# Side-chain swaps in a minibinder against a phage protein

Target, a phage protein from bacteria: MLDPRECILYSGGAAGTETCFGATAEAYGLQEVNYSFEGHQVERMRGVRVLTSEELALKDVSLTYVSRLMNRQYTRAPLFRKVLQSICWQVSSGHEVFVVGEVMEDGTVKGGTGWGAEFAKICNKPLFVFDQVKNGWFRWEQDAWLPEAAPRITHRHFTATGTRFIEDSGKAAIEALFARSFSR

Starting design, a 66-residue minibinder: KRKLNEGEYEDLKEEVEYAYSYYKGNGAEILLSIFPESVKKEVEKLIKEGKATIEELLEIRKKQYS

Modelled complex:
Amino acid sequence: MLDPRECILYSGGAAGTETCFGATAEAYGLQEVNYSFEGHQVERMRGVRVLTSEELALKDVSLTYVSRLMNRQYTRAPLFRKVLQSICWQVSSGHEVFVVGEVMEDGTVKGGTGWGAEFAKICNKPLFVFDQVKNGWFRWEQDAWLPEAAPRITHRHFTATGTRFIEDSGKAAIEALFARSFSR
Amino acid sequence: KRKLNEGEYEDLKEEVEYAYSYYKGNGAEILLSIFPESVKKEVEKLIKEGKATIEELLEIRKKQYS
């Protein structure tokens, strides 16, 4: 069982999933790092780290590759590029990745969150998605999403990201994840 | 360029919604930044006339996609 005081959640402090993860992590006594950038609207400031334009741009090569893998165009809009770059910083920092969102027919996760999930796949990190539509956890293994009944946080440094449109089922899944991982 | 797939549609929708949230609090500069120069005056006009809904903005953004 991990000691929560020795754990770090890497996230972005955005509304919805990331705020839920951050608030839950704080309640259990974990540290947080929330990557952001100048002009970013975030809900959560605990552990905020503001990335420079130079730091953000380090992820452009990775995002160009992810664009090809997802068959999605890498946006030209500066604001959303920074959002995607920031998510890649979150994923780069954790050794284990948890996501709340929706797995689409093509196997990618919906929205900007999906760029982070796809990046986790190419980084070969343990990756778990709670799909709010299917109402269950899935783990990425051997190029497939396999049902996962009850994932646990097993690394001291882990990433969480997800949809801004978190539902009660997603909130409950996050709370249960922490309860299983950090007995109190 | 190719047709907009479902994943790309959802990305564009999220992009417009996110930029729109800035518009409500901070004026139009960030919202205009997600549009190419060729349509910024059109978007600016919609904003000034109070007709810049997420649906209208998304339609303009979709037309500029390949």

The site combined a hydrophobic helical patch on the target (Pro78, Leu79, Phe80 and Val83) with polar loops carrying His40, Gln41, Asn71 to Thr75, Lys110 and Arg164. The binder's first helix lay across it, with acidic residues near the target's Arg72, Thr75 and Lys110 and tyrosines near Leu79. Its second helix touched the target's Ala77, and its fourth reached Gln73.

Nothing was measured in a laboratory: all structures were predicted, and each effect was judged by a model's score for the interface.

## 1. Y18L and Y65F

Binder Tyr18, in the first helix, hydrogen-bonded to target His40 and lay against Leu79, Val83 and Arg164. Tyr65, in the fourth helix, rested on and hydrogen-bonded to target Gln73. With both swapped, the design was more likely to bind, by the model, and became the running best.

Leu18 nestled against Leu79 and Phe80, while Phe65 stayed on Gln73 without the hydrogen bond. Leucine may have suited the hydrophobic patch better than a bulky, polar-tipped ring, although neither swap was tested alone.

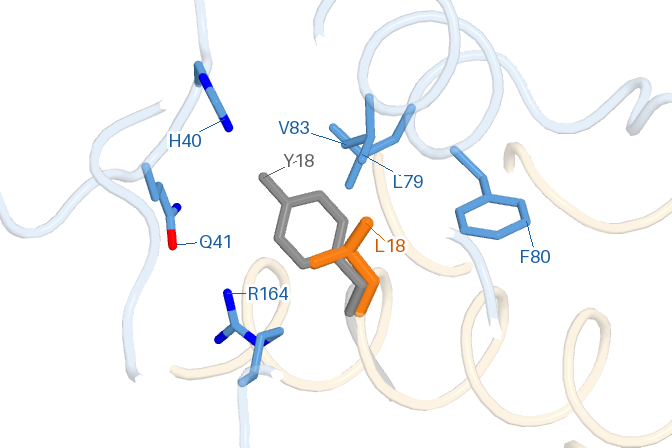
Y18L with target His40, Gln41, Leu79, Phe80, Val83 and Arg164, showing the old side chain in gray, the new in orange and the target's residues in blue. In every panel, a dashed line is a polar contact in that particular model; the description keeps to bonds found in a majority of the models.

## 2. S33D

Ser33, in the binder's second helix, only grazed target Pro78. The swap was expected to enhance affinity and was carried forward. Asp33 settled against the proline, so its larger side chain probably filled space that serine had left open.

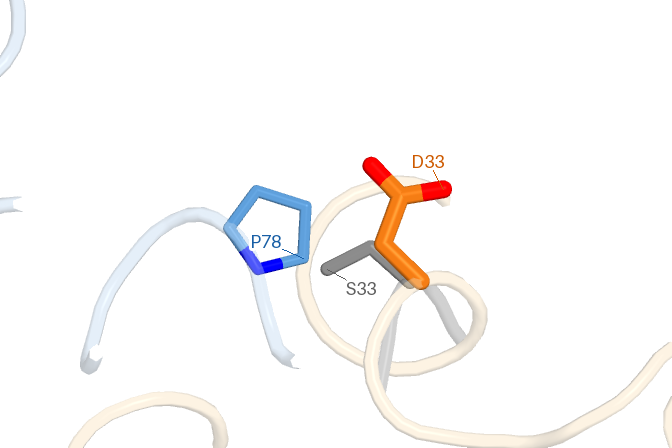
S33D beside target Pro78.

## 3. E6K and Q64E

Binder Glu6 lay against target Met104 at the start of the first helix, whereas Gln64, in the fourth, had no lasting target contact. The pair left the score about level and was not kept. Neither new residue engaged the target consistently, suggesting that the Met104 contact contributed little.

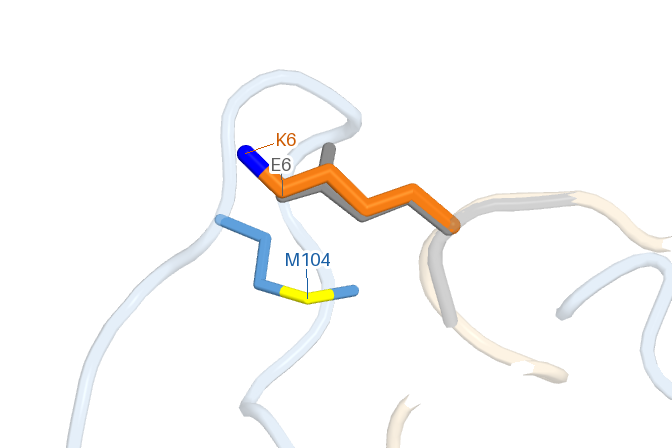
E6K near target Met104.

## 4. E8I

Glu8, in the binder's first helix, leaned on target Arg72 and hydrogen-bonded to the backbone of Gln73. Predicted affinity was essentially unchanged with isoleucine, and the running best stood.

Ile8 still touched Arg72 but lacked the hydrogen bond. Binder Arg2 gained a bond to the Arg72 backbone, while Asp11 left target Phe80 and traded its bond to Trp115 for simple contact. A negative charge at position 8 appeared dispensable.

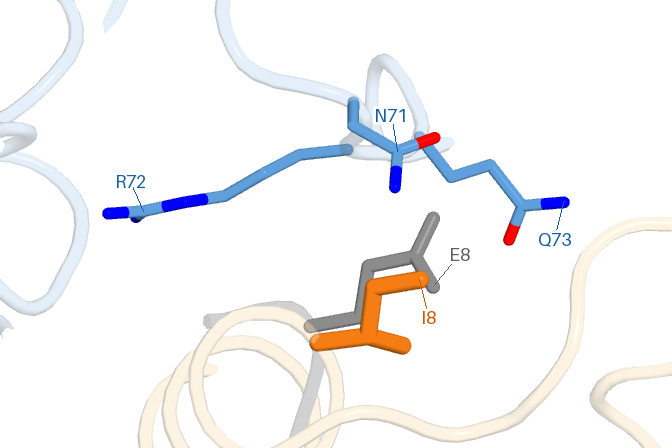
E8I with target Asn71, Arg72 and Gln73.

## 5. S21E

Binder Ser21, farther along the first helix, brushed target Gln41. By the model, the glutamate variant was about as likely to bind, and it was set aside. Glu21 remained at the fringe of Gln41, its extra length and charge finding no firm partner.

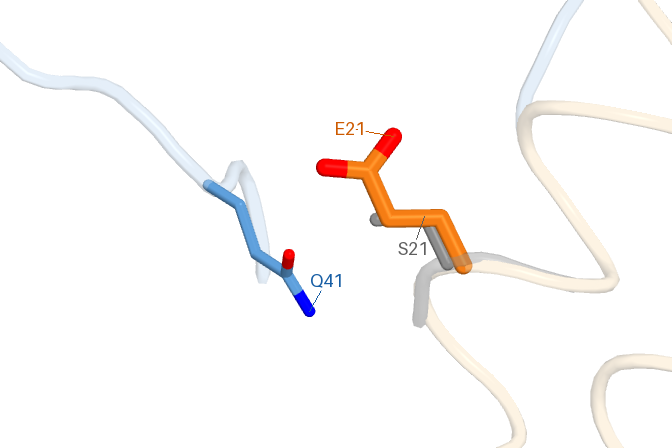
S21E near target Gln41.

## 6. E17F, Y22N and D33L

In the binder, Glu17 skimmed target Phe165 and Asp33 rested on Pro78. Tyr22 lay against target His40, Gln41 and Leu79 and hydrogen-bonded to the Gln41 backbone. The triple swap was far inferior by the score and was discarded.

The model could not place this variant reliably. Losing the broad tyrosine ring was a plausible cause, but either of the other swaps could have been responsible.

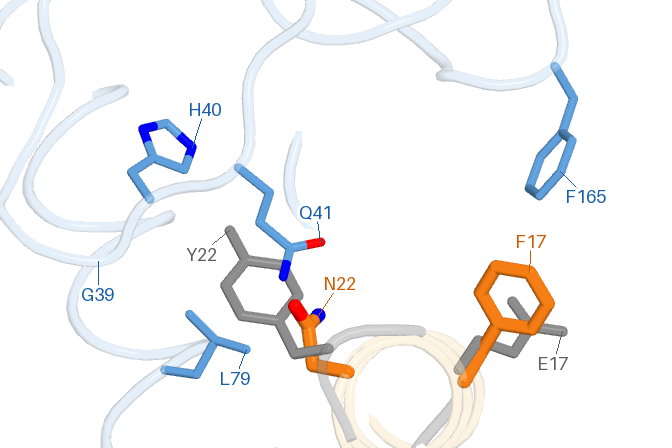
Y22N and E17F laid onto the earlier design's pose, with target Gly39, His40, Gln41, Leu79 and Phe165.

## 7. E8Q

This trial replaced binder Glu8, which touched target Arg72 and the Gln73 backbone, with its neutral amide counterpart. No real change in affinity was expected, so Glu8 stayed. Gln8 hydrogen-bonded to the backbone of target Asn71 instead, again suggesting that the position tolerated a loss of charge.

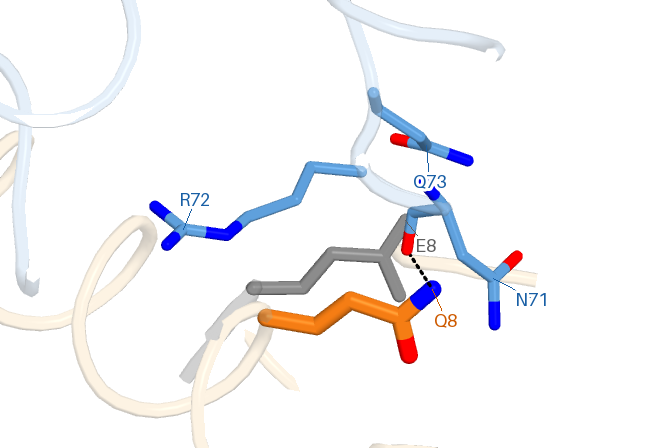
E8Q with target Asn71, Arg72 and Gln73.

## 8. E8R

Arginine next took the place of binder Glu8 beside target Arg72 and Gln73. The model rated this design much less likely to bind, and it was dropped. No dependable arrangement of the complex emerged. Since two neutral residues had been tolerated, the likely problem was a long, positive side chain next to the positive Arg72.

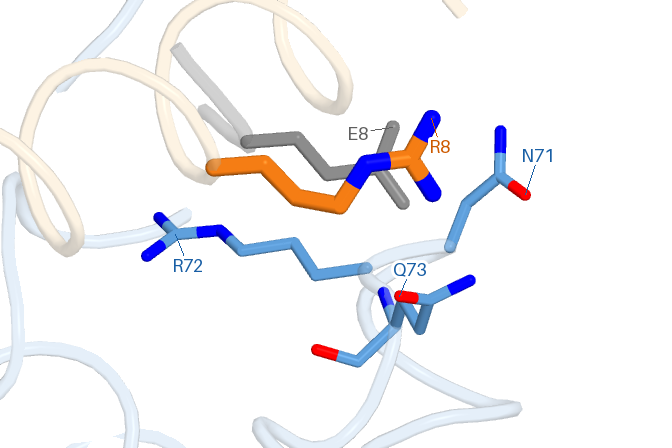
E8R overlaid on the earlier design's pose, with target Asn71, Arg72 and Gln73.

## 9. E15D

Glu15, midway along the binder's first helix, hydrogen-bonded to target Thr75 and fitted against Ala77 and Phe80. Shortening it by one methylene was expected to reduce affinity sharply, and the swap was rejected.

The variant's position on the target was uncertain. Aspartate kept the charge but probably lacked the reach to bond with Thr75 while covering the neighboring nonpolar surface.

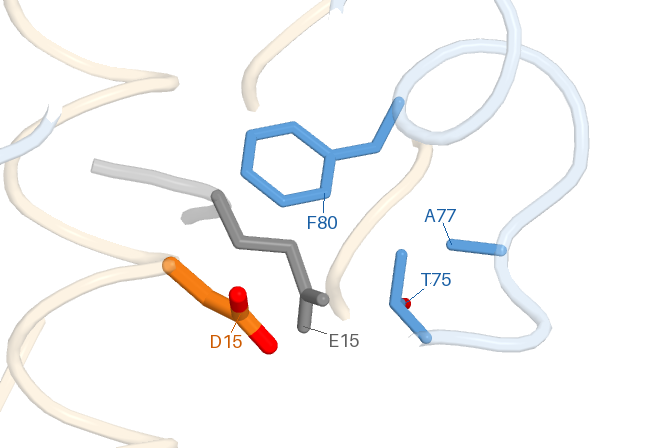
E15D with target Thr75, Ala77 and Phe80.

## 10. N5T and E59K

Asn5, in the binder's opening loop, hydrogen-bonded to the backbone of target Asn71. Glu59, in the fourth helix, had no regular partner on the target. Together the swaps were inferior by the score, and neither was retained.

Neither Thr5 nor Lys59 held a target contact. Binder Glu8 also lost touch with Arg72 and Gln73, and Glu6 came near the like-charged target Glu102. Losing the Asn5 bond may have shifted this end of the binder, though an effect of E59K could not be excluded.

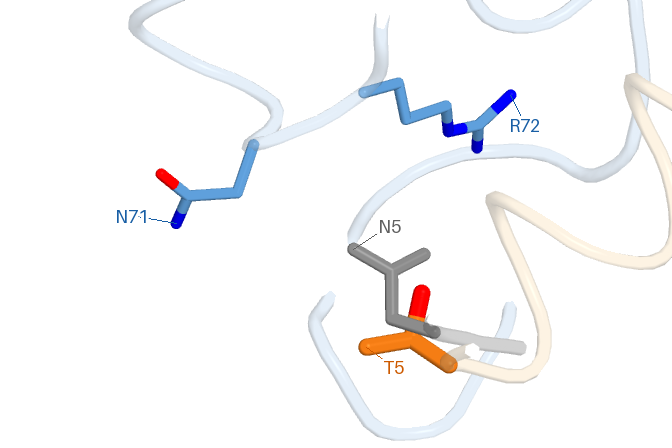
N5T near target Asn71 and Arg72.

## 11. E15A

Binder Glu15, the partner of target Thr75, Ala77 and Phe80, was cut back to alanine. Binding became far less likely, by the model, and the glutamate remained. No trustworthy complex was predicted. Taken with E15D, this suggested that the position needed glutamate's length, which neither a shorter acid nor a small helix-favoring residue supplied.

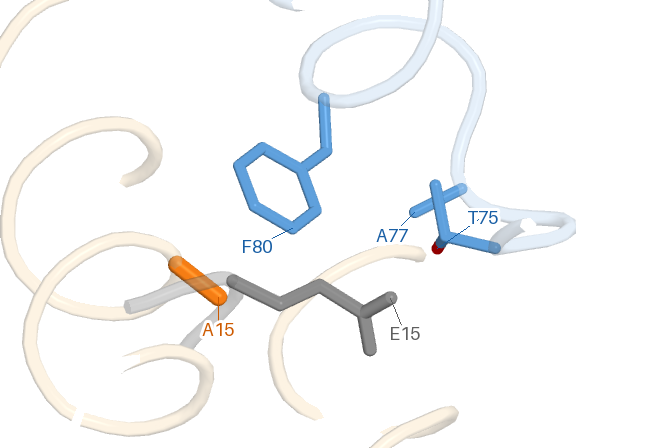
E15A with target Thr75, Ala77 and Phe80.

## 12. F65L

Phe65, near the binder's C-terminus, lay against target Gln73. Leucine there was expected to reduce affinity and was not adopted. Leu65 scarcely reached Gln73, and binder Asp33 lost its contact with Pro78. A flat aromatic ring probably covered the glutamine better than a smaller, branched side chain.

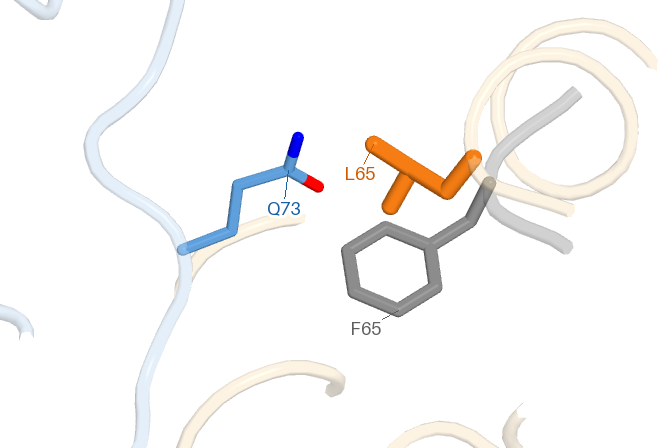
F65L beside target Gln73.

## 13. E10M, E14S and Y22I

All three swaps fell in the binder's first helix. Glu10 formed a salt bridge with target Lys110, Glu14 touched Phe80 and hydrogen-bonded to the Gly112 backbone, and Tyr22 spanned His40, Gln41 and Leu79. The score placed the variant far below the running best, which stood.

The model found no convincing placement for it. Removing polar partners at several points along the helix may explain this. Tyr22 had also been replaced in trial 6, but neither trial isolated its contribution.

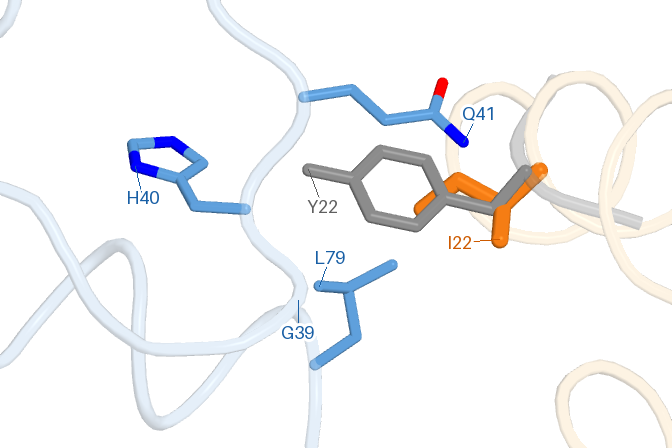
Y22I superimposed on the earlier design's pose, with target Gly39, His40, Gln41 and Leu79.

## 14. N26T

Asn26, late in the binder's first helix, made only glancing contact with target Gln41. Threonine was neither superior nor inferior by the score and was not kept. Thr26 was similarly peripheral, and a hydrogen bond from binder Arg2 to target Asn71 appeared without evident benefit.

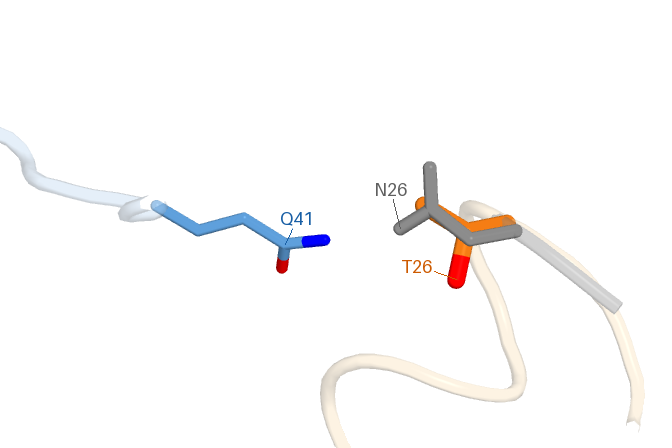
N26T near target Gln41.

## 15. D11E

Asp11, in the binder's first helix, formed a salt bridge with target Arg72, hydrogen-bonded to Trp115 and touched Phe80. A large reduction in affinity was predicted for the longer acid, so Asp11 was retained.

The variant could not be positioned with confidence. Because the charge was preserved, the extra methylene probably crowded the site or pushed the carboxylate out of register with its partners.

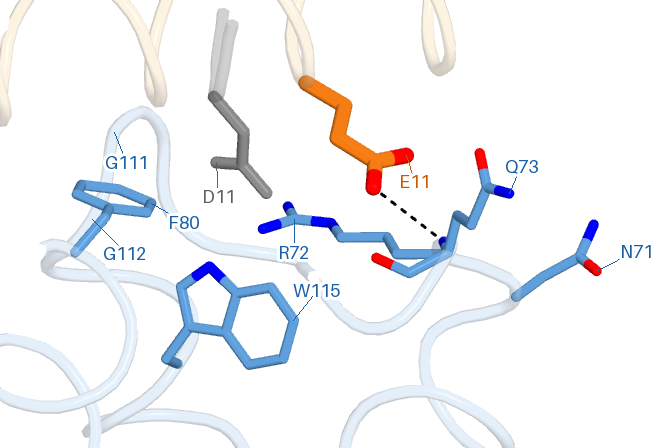
D11E with target Asn71, Arg72, Gln73, Phe80, Gly111, Gly112 and Trp115.

## 16. G25K, K62I and Q64E

Binder Gly25, in the first helix, and Lys62 and Gln64, in the fourth, all lacked persistent target contacts. The combination was superior by the score and became the running best.

Lys25 lightly touched target Gln41, and neighboring binder Asn26 gained a hydrogen bond to that residue. Ile62 and Glu64 stayed clear of the target. Replacing a flexible glycine may have steadied the helix, but no swap was isolated, and the contacts explained the gain only in part.

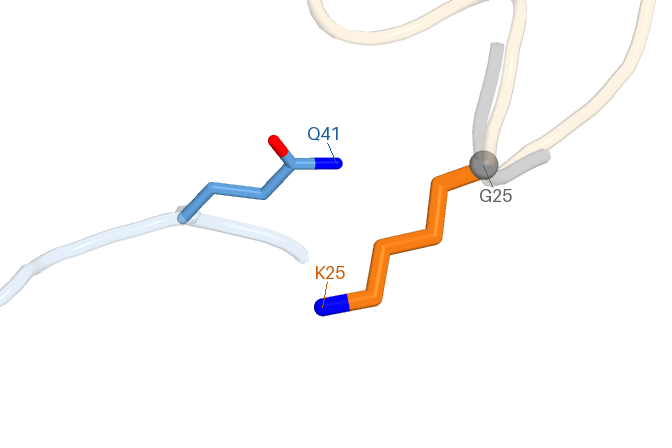
G25K near target Gln41.

## 17. E44R

Glu44, in the binder's third helix, did not engage the target. Reversing its charge left the modelled likelihood of binding about the same, and the swap was not carried forward. Arg44 likewise made no lasting contact, consistent with a position outside the interface.

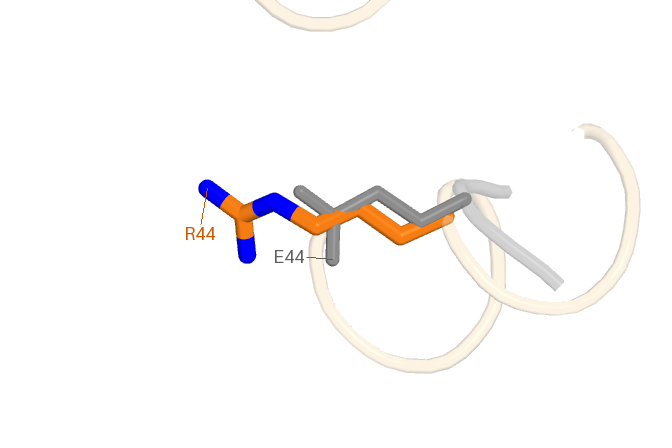
E44R, with no target residue close enough to be drawn.

## The final design and what the target favored

The best design overall came from trial 16 and carried Y18L, G25K, S33D, K62I, Q64E and Y65F. It was far superior to the start by the score, and its interface was predicted with confidence.

Final design: KRKLNEGEYEDLKEEVELAYSYYKKNGAEILLDIFPESVKKEVEKLIKEGKATIEELLEIRIKEFS

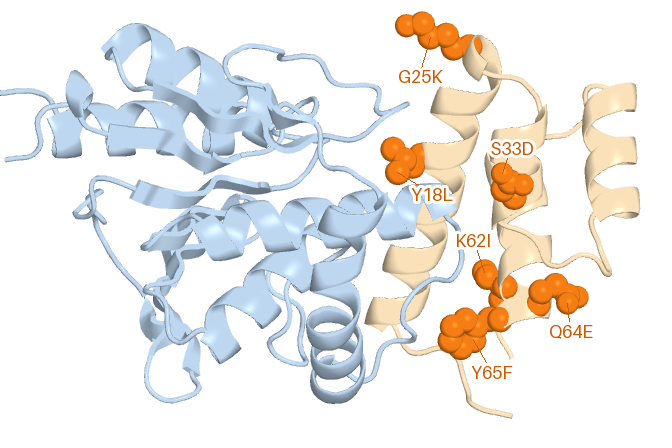
The whole final complex, with the target in pale blue, the binder in pale orange and side chains that differ from the start as orange spheres.

The predictions favored a first helix bearing acids of specific length: a short aspartate at binder position 11, between target Arg72 and Trp115, and a longer glutamate at 15, reaching Thr75 across Ala77 and Phe80. In the final model, binder Glu14 and Glu17 also formed salt bridges with target Arg164, and Glu10 lay against Lys110.

Binder Leu18, Tyr22 and Ile30 covered target Leu79, while Asn5 and Asn26 supplied hydrogen bonds at the edges, although none of these was shown individually to be necessary. Single swaps gave firmer support for aspartate over serine at 33, against target Pro78, and for an aromatic ring over leucine at 65, against Gln73.

Binder positions 21, 26 and 44 tolerated the swaps tried, and position 8 accepted acidic or neutral residues. The predictions argued against placing arginine at 8 beside target Arg72, lengthening Asp11, shortening Glu15, or replacing Tyr22 together with other contact residues.